# Nanobody substitutions against PhnB

The target is the PhnB protein from Actinomycetota.

Target sequence: MSIDTTTHVNLRGDARAALEFYRSVFGGDLVAVTYADAHAAQRPEEADQIMWGQVTSPDGFRIMAYDVPSSRPWSRGDSPYFVSVRGADADEVSGYWKRLSADDRSTVVVDLAPSGWAPLYGMVTDPFGVTWVLDVAVTR

Starting nanobody, numbered sequentially along the chain: QVQLVESGGGLVQPRGSLRLSCAASGFTFGRYLISWYRQAPGKEREMVSTIFEYIGYINYSDSVKGRFTISRDNAKNTVYLHMNSLKPEDTAVYYCNATGSDRRPWGQGTQVTVSS

This is the structural model for those sequences.
């Protein structure tokens, strides 16, 4: 493979909480570098904020996040995308769904259920504003 | 077995130059923040320079800015500190450190002595 792509969530102070949340949902390893670690904090209150962080799981899940420093404009905005998590195992996908949607701040858009085109399909917006589609793919 | 090994220290005259090396084994520098620190006798350890090449970030302390340059050779899995215009105040043990997970390996250090 000559390239690799990963979602990189841009936040304003919430990146550690987001990465911890995604690890609680998908499992795996969390790596975080703070502005303090890099001696790059512009303000003392931003020192522990995330300059770069990542969650990776052995099942292929990967997400990155960072905190935009207050010196730069930031808006959560409305996004023309969502992140798709497709698995072959209905129990595994249901487990991710349950953990992702269990937070009171999450908003279920489409309940996880069988559909006409997939054994399971669901859509949820998480507490950090990311919208996820979870489904089960048919395999041969 | 994650290890960092510093080398390249020595005795040098003022205004002289040295190149320090930090070689990694047991891991790849790829997603690690690599920093040089130094500790003079009787003083606390202080940051000298930092490189986080994954996002293109480099920083220097004010005391070395303009005189020291940090660089990385991915093929050799090595980070360098190019030290120019050395002053007696630069005399210290120099350490490299890697941050990329909860593990934060340190090297054993290399002595730099700048004498008149």
């Amino acid at each position: 493979m000559s390239i690799d792509t990963t979602t990189h969530v841009n936040l304003r102070g919430d990146a550690r909480a987001a990465l911890e949340f995604y690890r609680s949902v998908f499992g795996g390893d969390l790596v975080a570098v703070t502005y303090a670690d890099a001696h790059a904090a512009q303000r003392p209150e931003e020192a522990d904020q995330i300059m770069w962080g990542q969650v990776t799981s052995p099942d292929g899940f990967r997400i990155m996040a960072y905190d935009v420093p207050s010196s730069r404009p930031w808006s959560r905005g409305d996004s023309p995308y969502f992140v798709s998590v497709r698995g072959a195992d209905a129990d595994e996908v249901s487990g991710y769904w349950k953990r992702l949607s269990a937070d009171d701040r999450s908003t279920v858009v489409v309940d996880l259920a069988p559909s006409g085109w997939a054994p399971l399909y669901g859509m949820v917006t998480d507490p950090f504003g990311v919208t996820w589609v979870l489904d089960v793919a048919v395999t041969r | 077995q994650v290890q960092l090994v510093e080398s390249g220290g020595g005795l040098v005259q003022p205004r002289g130059s040295l190149r320090l090396s930090c070689a990694a084994s047991g891991f790849t520098f790829g997603r690690y923040l690599i920093s040089w620190y130094r500790q003079a006798p009787g003083k606390e350890r202080e940051m000298v320079s930092t490189i986080f090449e994954y996002i293109g970030y480099i920083n220097y302390s004010d005391s070395v800015k303009g005189r020291f340059t940090i660089s990385r050779d991915n093929a050799k899995n090595t980070v360098y500190l190019h030290m120019n215009s050395l002053k007696p105040e630069d005399t210290a043990v120099y350490y490299c450190n890697a941050t990329g997970s909860d593990r934060r390996p340190w090297g054993q250090g290399t002595q730099v002595t700048v004498s008149s």

Every structure and binding outcome here comes from prediction, and none has been measured.

## Around the target's Trp52 and Val33

The first design changes the binder's tyrosine 54 to valine in CDR2, where the tyrosine rests against the target's Trp52 and Met64. It ranks level with the starting nanobody, which remains the best design so far. Valine keeps the contact with Trp52 and gives up Met64, suggesting that a large aromatic ring is dispensable here.

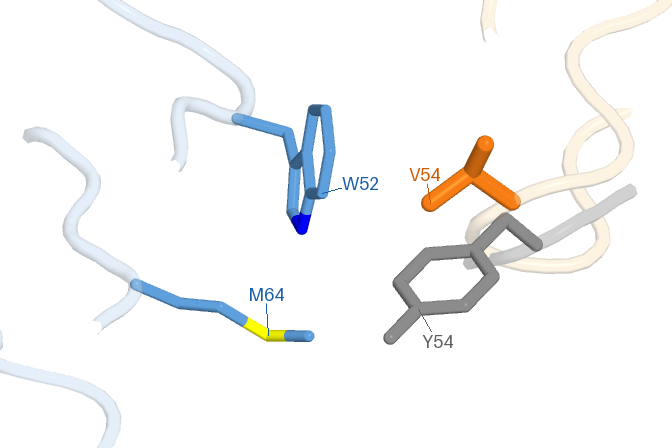
Tyrosine 54 to valine near the target's Trp52 and Met64, with the old side chain in gray, the new one in orange and target residues in blue. Here and below, any dashes link polar atoms that lie close in one sampled model; the text goes by what most predictions agree on, which may be fewer bonds.

In CDR1, the binder's Leu33 lies against the target's Val33, Asp37 and Ala38. Changing leucine 33 to phenylalanine brings a large predicted loss, and the nanobody can no longer be placed reliably. Both side chains are hydrophobic, so the likely problem is shape: a broad, rigid ring may not fit where leucine does.

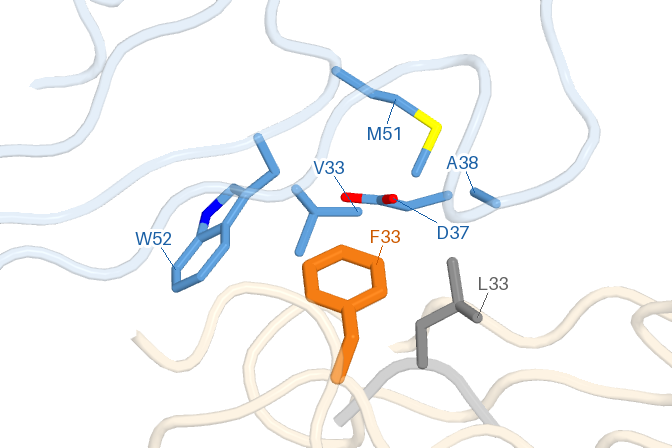
Leucine 33 to phenylalanine, with the target's Val33, Asp37, Ala38, Met51 and Trp52.

The next substitution is glycine 100 to aspartate in CDR3, where the glycine only grazes the target's Val31. The design scores about the same as the start and is not kept. Aspartate makes fuller contact with Val31, but a charged group probably has little to gain from a hydrophobic neighbor.

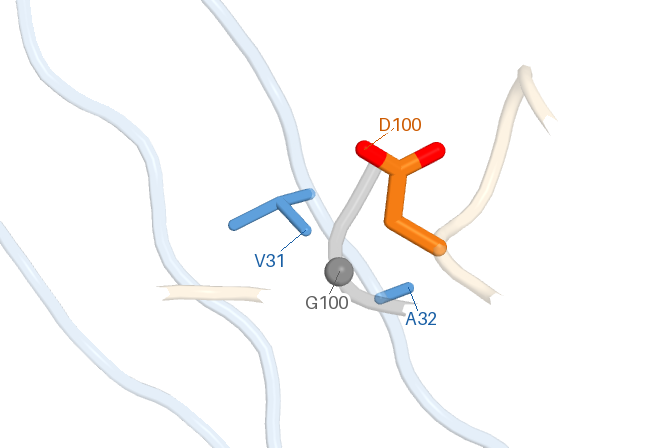
Glycine 100 to aspartate beside the target's Val31 and Ala32.

Arginine 31 to lysine is then paired with phenylalanine 52 to tryptophan. The binder's Arg31 touches the target's Trp52, hydrogen-bonds to its Gln54 and sits near the like charge of its Arg62. The binder's Phe52 contacts the target's Val33 and Trp52. Together the substitutions are computed to be unfavorable, and the binding arrangement becomes uncertain. The larger ring may crowd the interface, although this design cannot separate that effect from the lysine's.

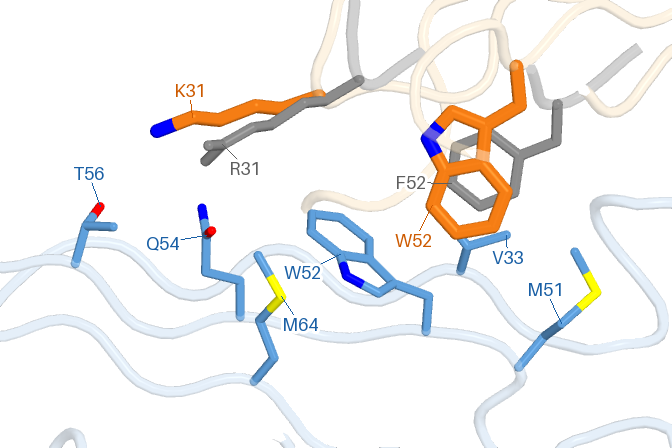
Arginine 31 to lysine and phenylalanine 52 to tryptophan, with target residues including Val33, Trp52 and Gln54.

## The target's Asp37–Ala38 helix and its neighbors

Another design changes leucine 33 to proline, replacing the binder side chain that meets the target's Val33, Asp37 and Ala38. It ranks far lower than the start and yields no dependable model of the complex. Proline lacks leucine's reach and constrains the backbone, either of which could spoil a close fit.

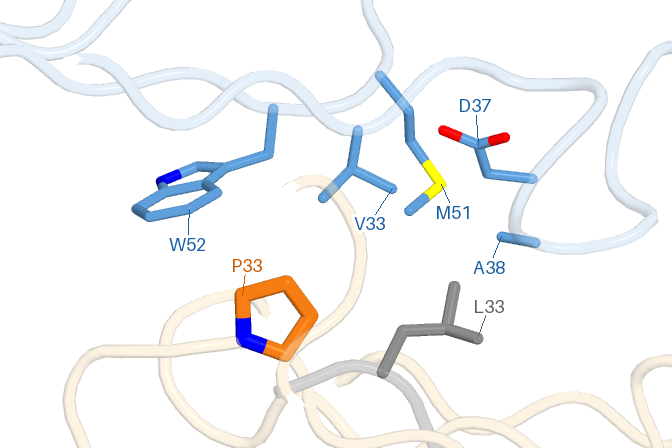
Leucine 33 to proline, with the target's Val33, Asp37, Ala38, Met51 and Trp52.

The binder's Thr50 in CDR2 touches the target's Ala38, while its Ser101 in CDR3 brushes the target's Val31. Combining threonine 50 to glutamate with serine 101 to isoleucine is predicted to destabilize the complex, and the new contacts cannot be assigned. Glutamate might sit poorly against an alanine and near the target's acidic Asp37, but isoleucine could also contribute.

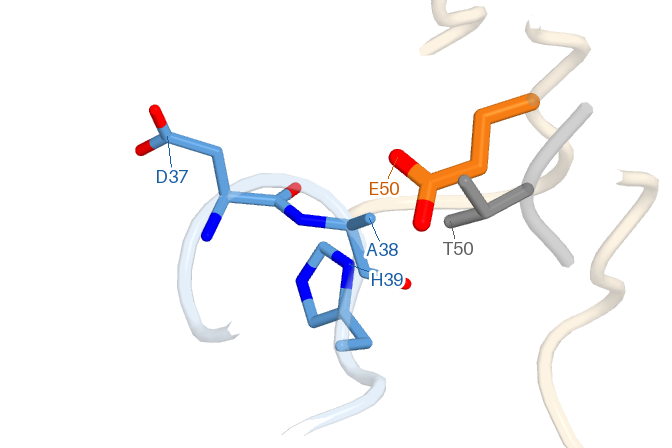
Threonine 50 to glutamate near the target's Asp37, Ala38 and His39.

Arginine 31 to glutamate comes next, together with asparagine 59 to phenylalanine. The binder's Arg31 contacts the target's Trp52 and Gln54 near Arg62, and its Asn59 hydrogen-bonds to the backbone of the target's His39. This design scores below the start, with its position on the target unresolved. Glutamate could in principle attract Arg62, but any benefit appears to be outweighed. Phenylalanine cannot make asparagine's side-chain hydrogen bond, which is one possible cost.

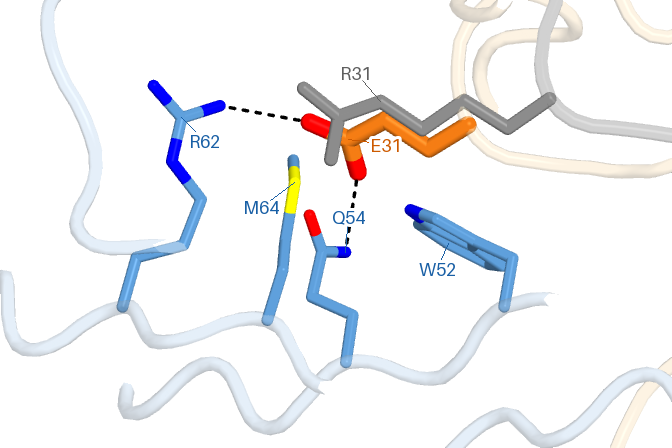
Arginine 31 to glutamate, with the target's Trp52, Gln54, Arg62 and Met64.

Changing the binder's leucine 33 to arginine alters the contact with the target's Val33, Asp37 and Ala38 once more. The substitution is computed to be strongly unfavorable, and no trustworthy arrangement emerges. Although Asp37 offers an opposite charge, the space beside Val33 and Ala38 seems to suit a compact hydrocarbon better than a long, charged chain.

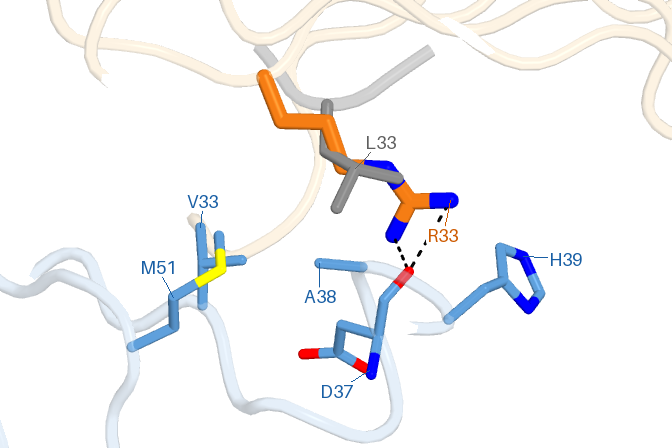
Leucine 33 to arginine among the target's Val33, Asp37, Ala38, His39 and Met51.

## CDR2 and CDR1 across the target's helix and strands

Two CDR2 substitutions are made together: phenylalanine 52 to leucine and tyrosine 57 to phenylalanine. The binder's Phe52 touches the target's Val33 and Trp52. Its Tyr57 lies against the target's Ala38, Ala40 and Met51 and hydrogen-bonds to the Ala38 backbone. The result is a large predicted gain, and this becomes the best design so far, with both substitutions carried forward.

Leu52 stays in contact with the target's Trp52, and Phe57 keeps the tyrosine's nonpolar contacts. The hydroxyl's hydrogen bond is gone, but the binder's Asn59 now bonds to the Ala38 backbone. A smaller residue at 52 and a less polar ring at 57 may let the surfaces settle together, though neither substitution can be credited separately.

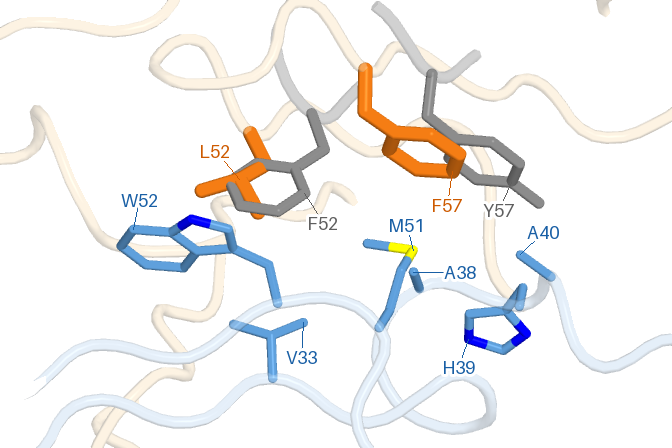
Tyrosine 57 to phenylalanine and phenylalanine 52 to leucine, with target residues including Val33, Ala38, Ala40, Met51 and Trp52.

On this background, serine 35 to threonine is combined with tyrosine 54 to histidine. The binder's Ser35 has no steady contact with the target, while its Tyr54 meets the target's Trp52 and Met64. The pair ranks lower than the best design so far. His54 keeps both partners, Thr35 lightly touches the target's Asp37 and His39, and the binder's Arg31 is no longer close to the target's Arg62. These contacts do not explain the predicted loss.

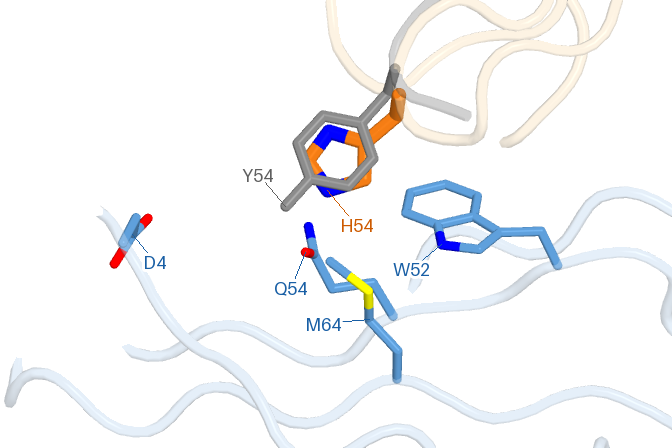
Tyrosine 54 to histidine, with the target's Asp4, Trp52, Gln54 and Met64.

The following design has leucine 33 to histidine and tyrosine 54 to isoleucine. In the binder, Leu33 faces the target's Val33, Asp37 and Ala38, and Tyr54 faces its Trp52 and Met64. The design scores far below the best so far and cannot be positioned with confidence. Histidine is the likelier cause, since other replacements of Leu33 bring large predicted losses while valine, a close relative of isoleucine, is tolerated at 54.

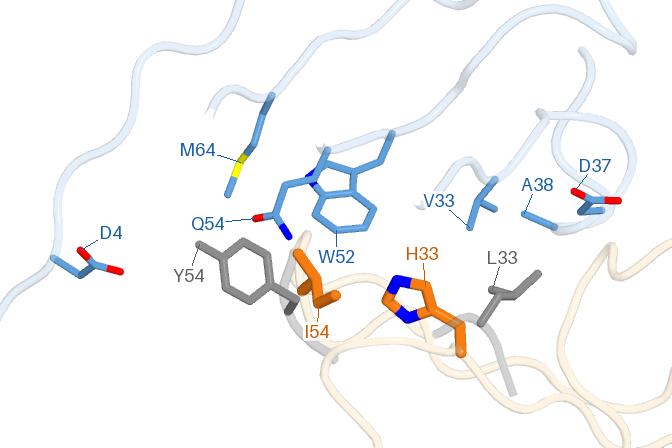
Leucine 33 to histidine and tyrosine 54 to isoleucine, laid onto the earlier design's pose, with target residues including Val33, Asp37, Ala38, Trp52 and Met64.

Leucine 33 to arginine returns, now with isoleucine 55 to tyrosine. The binder's Leu33 contacts the target's Val33, Asp37 and Ala38, and its Ile55 in CDR2 leans on the target's Trp52. The combination is predicted to destabilize the complex severely, leaving its geometry in doubt. Arginine alone gives a large predicted loss on the starting nanobody, so little can be inferred about Tyr55.

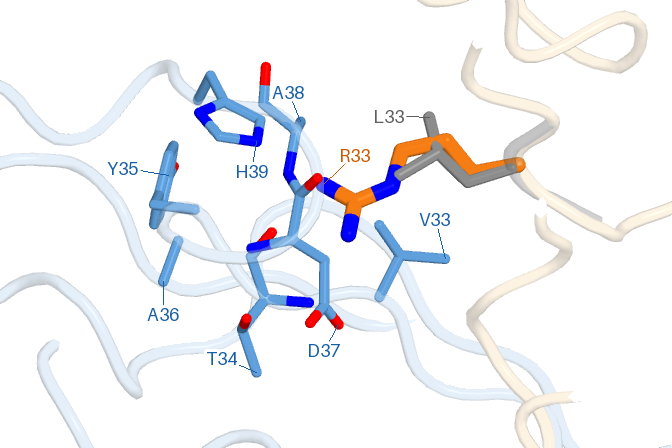
Leucine 33 to arginine, laid onto the earlier design's pose, beside the target's stretch from Val33 to His39.

Isoleucine 55 to valine and phenylalanine 57 to isoleucine act on neighboring binder residues. Ile55 touches the target's Trp52, and Phe57 covers its Ala38, Ala40 and Met51. A large predicted loss follows, with no reliable placement of the nanobody. Both substitutions keep the side chains hydrophobic but shrink them, so the loop may no longer fill this surface. Their separate effects are unknown.

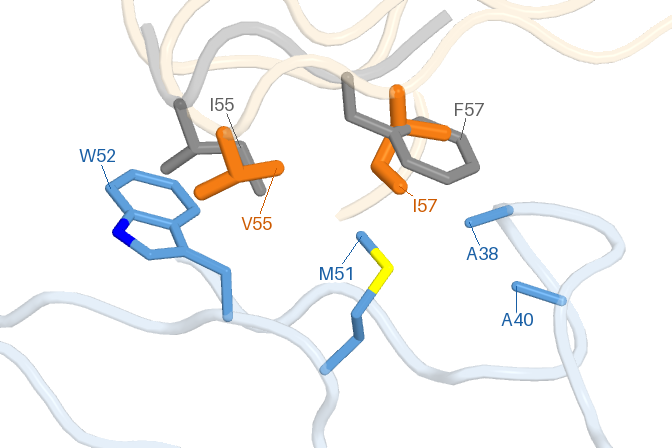
Phenylalanine 57 to isoleucine and isoleucine 55 to valine, with the target's Ala38, Ala40, Met51 and Trp52.

## The target's Val31, Trp52 and Asp37

The binder's arginine 31 to lysine is now made alone. In the best design so far, the arginine touches the target's Trp52 and lies near its Arg62. The ranking is essentially unchanged, and arginine stays. Lysine contacts the target's Val31 and Trp52, so either long, basic side chain seems to serve. This points toward tryptophan 52 as the cost in the earlier pairing, although the background differs.

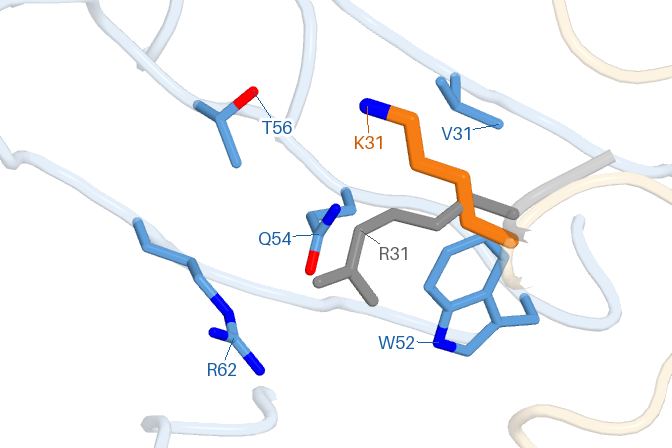
Arginine 31 to lysine, with the target's Val31, Trp52, Gln54, Thr56 and Arg62.

Another CDR1 design combines leucine 33 to asparagine with serine 35 to asparagine. The binder's Leu33 sits against the target's Val33, Asp37 and Ala38, whereas its Ser35 makes no lasting contact. This design ranks far lower than the best so far, and its contacts cannot be determined. Asparagine is close to leucine in size but polar, which suggests that position 33 needs hydrophobicity as well as shape. Asn35 may share the responsibility.

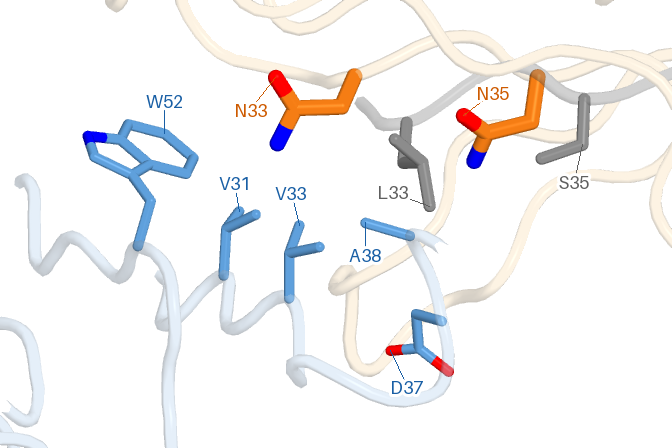
Leucine 33 to asparagine and serine 35 to asparagine, with the target's Val31, Val33, Asp37, Ala38 and Trp52.

Tyrosine 54 to proline replaces the binder ring that contacts the target's Trp52 and Met64. The substitution is computed to be favorable and is carried into a new best design so far. Proline touches Trp52 but not Met64. Elsewhere, the binder's Tyr32 gains contact with the target's Val31, and its Arg31 is no longer near the target's Arg62.

Valine also keeps only Trp52 without a predicted gain, so smaller size is probably not the whole explanation. Nor is relief of the repulsion from Arg62, which also occurs in the lower-ranking His54 design. Proline may instead hold CDR2 in a shape that suits the target.

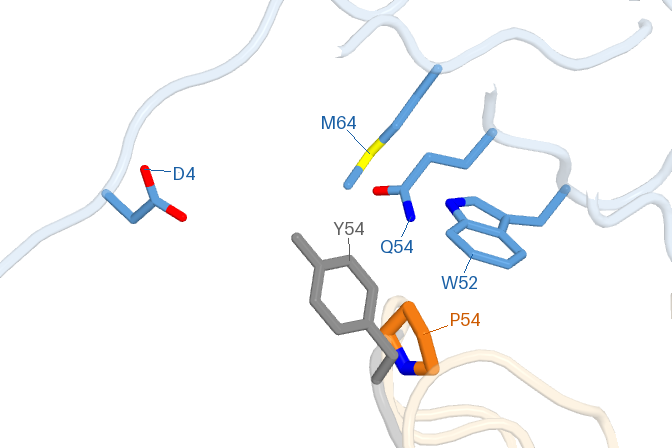
Tyrosine 54 to proline, with the target's Asp4, Trp52, Gln54 and Met64.

In CDR3, threonine 99 to valine changes a binder residue that rests against the target's Asp37. The design scores on a par with the best so far and is not retained. Valine preserves the Asp37 contact, while the binder's Tyr32 loses touch with the target's Val31. The two side chains have similar shapes, so the threonine hydroxyl appears to matter little.

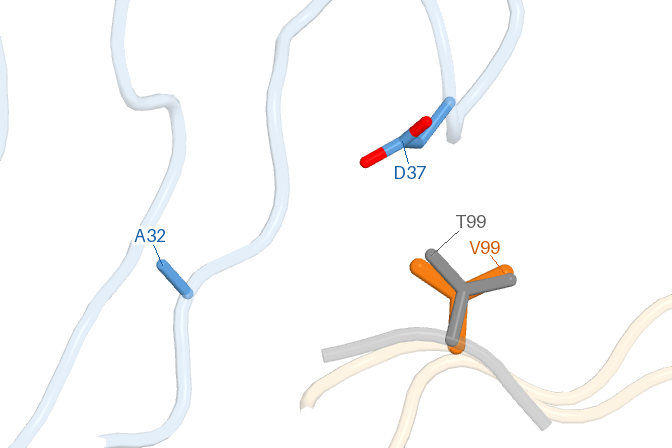
Threonine 99 to valine beside the target's Ala32 and Asp37.

## The resulting complex

The best design overall carries phenylalanine 52 to leucine, tyrosine 54 to proline and tyrosine 57 to phenylalanine, all in CDR2. It ranks far higher than the starting nanobody, and its interface is predicted with confidence.

Final sequence: QVQLVESGGGLVQPRGSLRLSCAASGFTFGRYLISWYRQAPGKEREMVSTILEPIGFINYSDSVKGRFTISRDNAKNTVYLHMNSLKPEDTAVYYCNATGSDRRPWGQGTQVTVSS

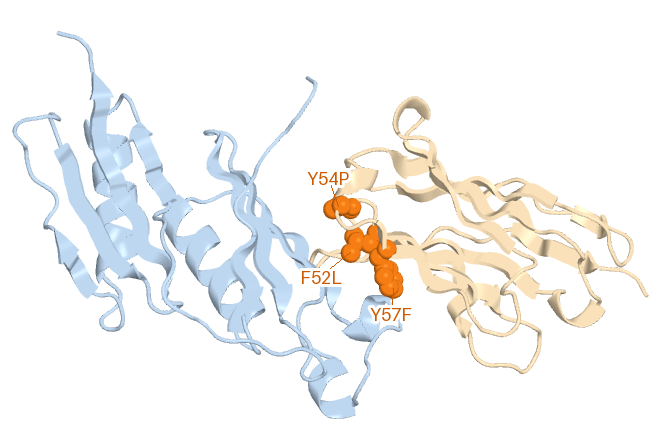
The whole final complex, with the target in pale blue, the binder in pale orange and the side chains that differ from the start as orange spheres.

## What the target wants from a binder

The predictions favor a closely fitted hydrophobic center. The binder's Leu33 meets the target's Val33, Asp37 and Ala38, and every design that replaces it shows a large predicted loss. Leu52, Pro54 and Ile55 gather around the target's Trp52, with Leu52 also reaching Val33 and Ile55 reaching Met51. Phe57 covers the target's Ala38, Ala40 and Met51. Leucine at 52 and phenylalanine at 57 are supported as a pair, and proline at 54 on its own.

Polar contacts surround this center in the final model. The binder's Asn59 hydrogen-bonds to the backbone of the target's Ala38 and His39, and its framework residues Tyr37 and Met47 flank His39, with Tyr37 adding a hydrogen bond. The binder's Arg31 bonds to the target's Thr56, and the backbone of its Gly100 bonds to that of the target's Ala32. There is some freedom here, since lysine at 31, valine at 99 and aspartate at 100 each leave the ranking about the same.

Above all, the predictions favor keeping leucine at binder position 33 and avoiding aromatic, charged or polar residues or proline there. They also argue against shrinking positions 55 and 57 together. Tryptophan at 52, glutamate at 50 and phenylalanine at 59 call for caution, though each appears only alongside another substitution.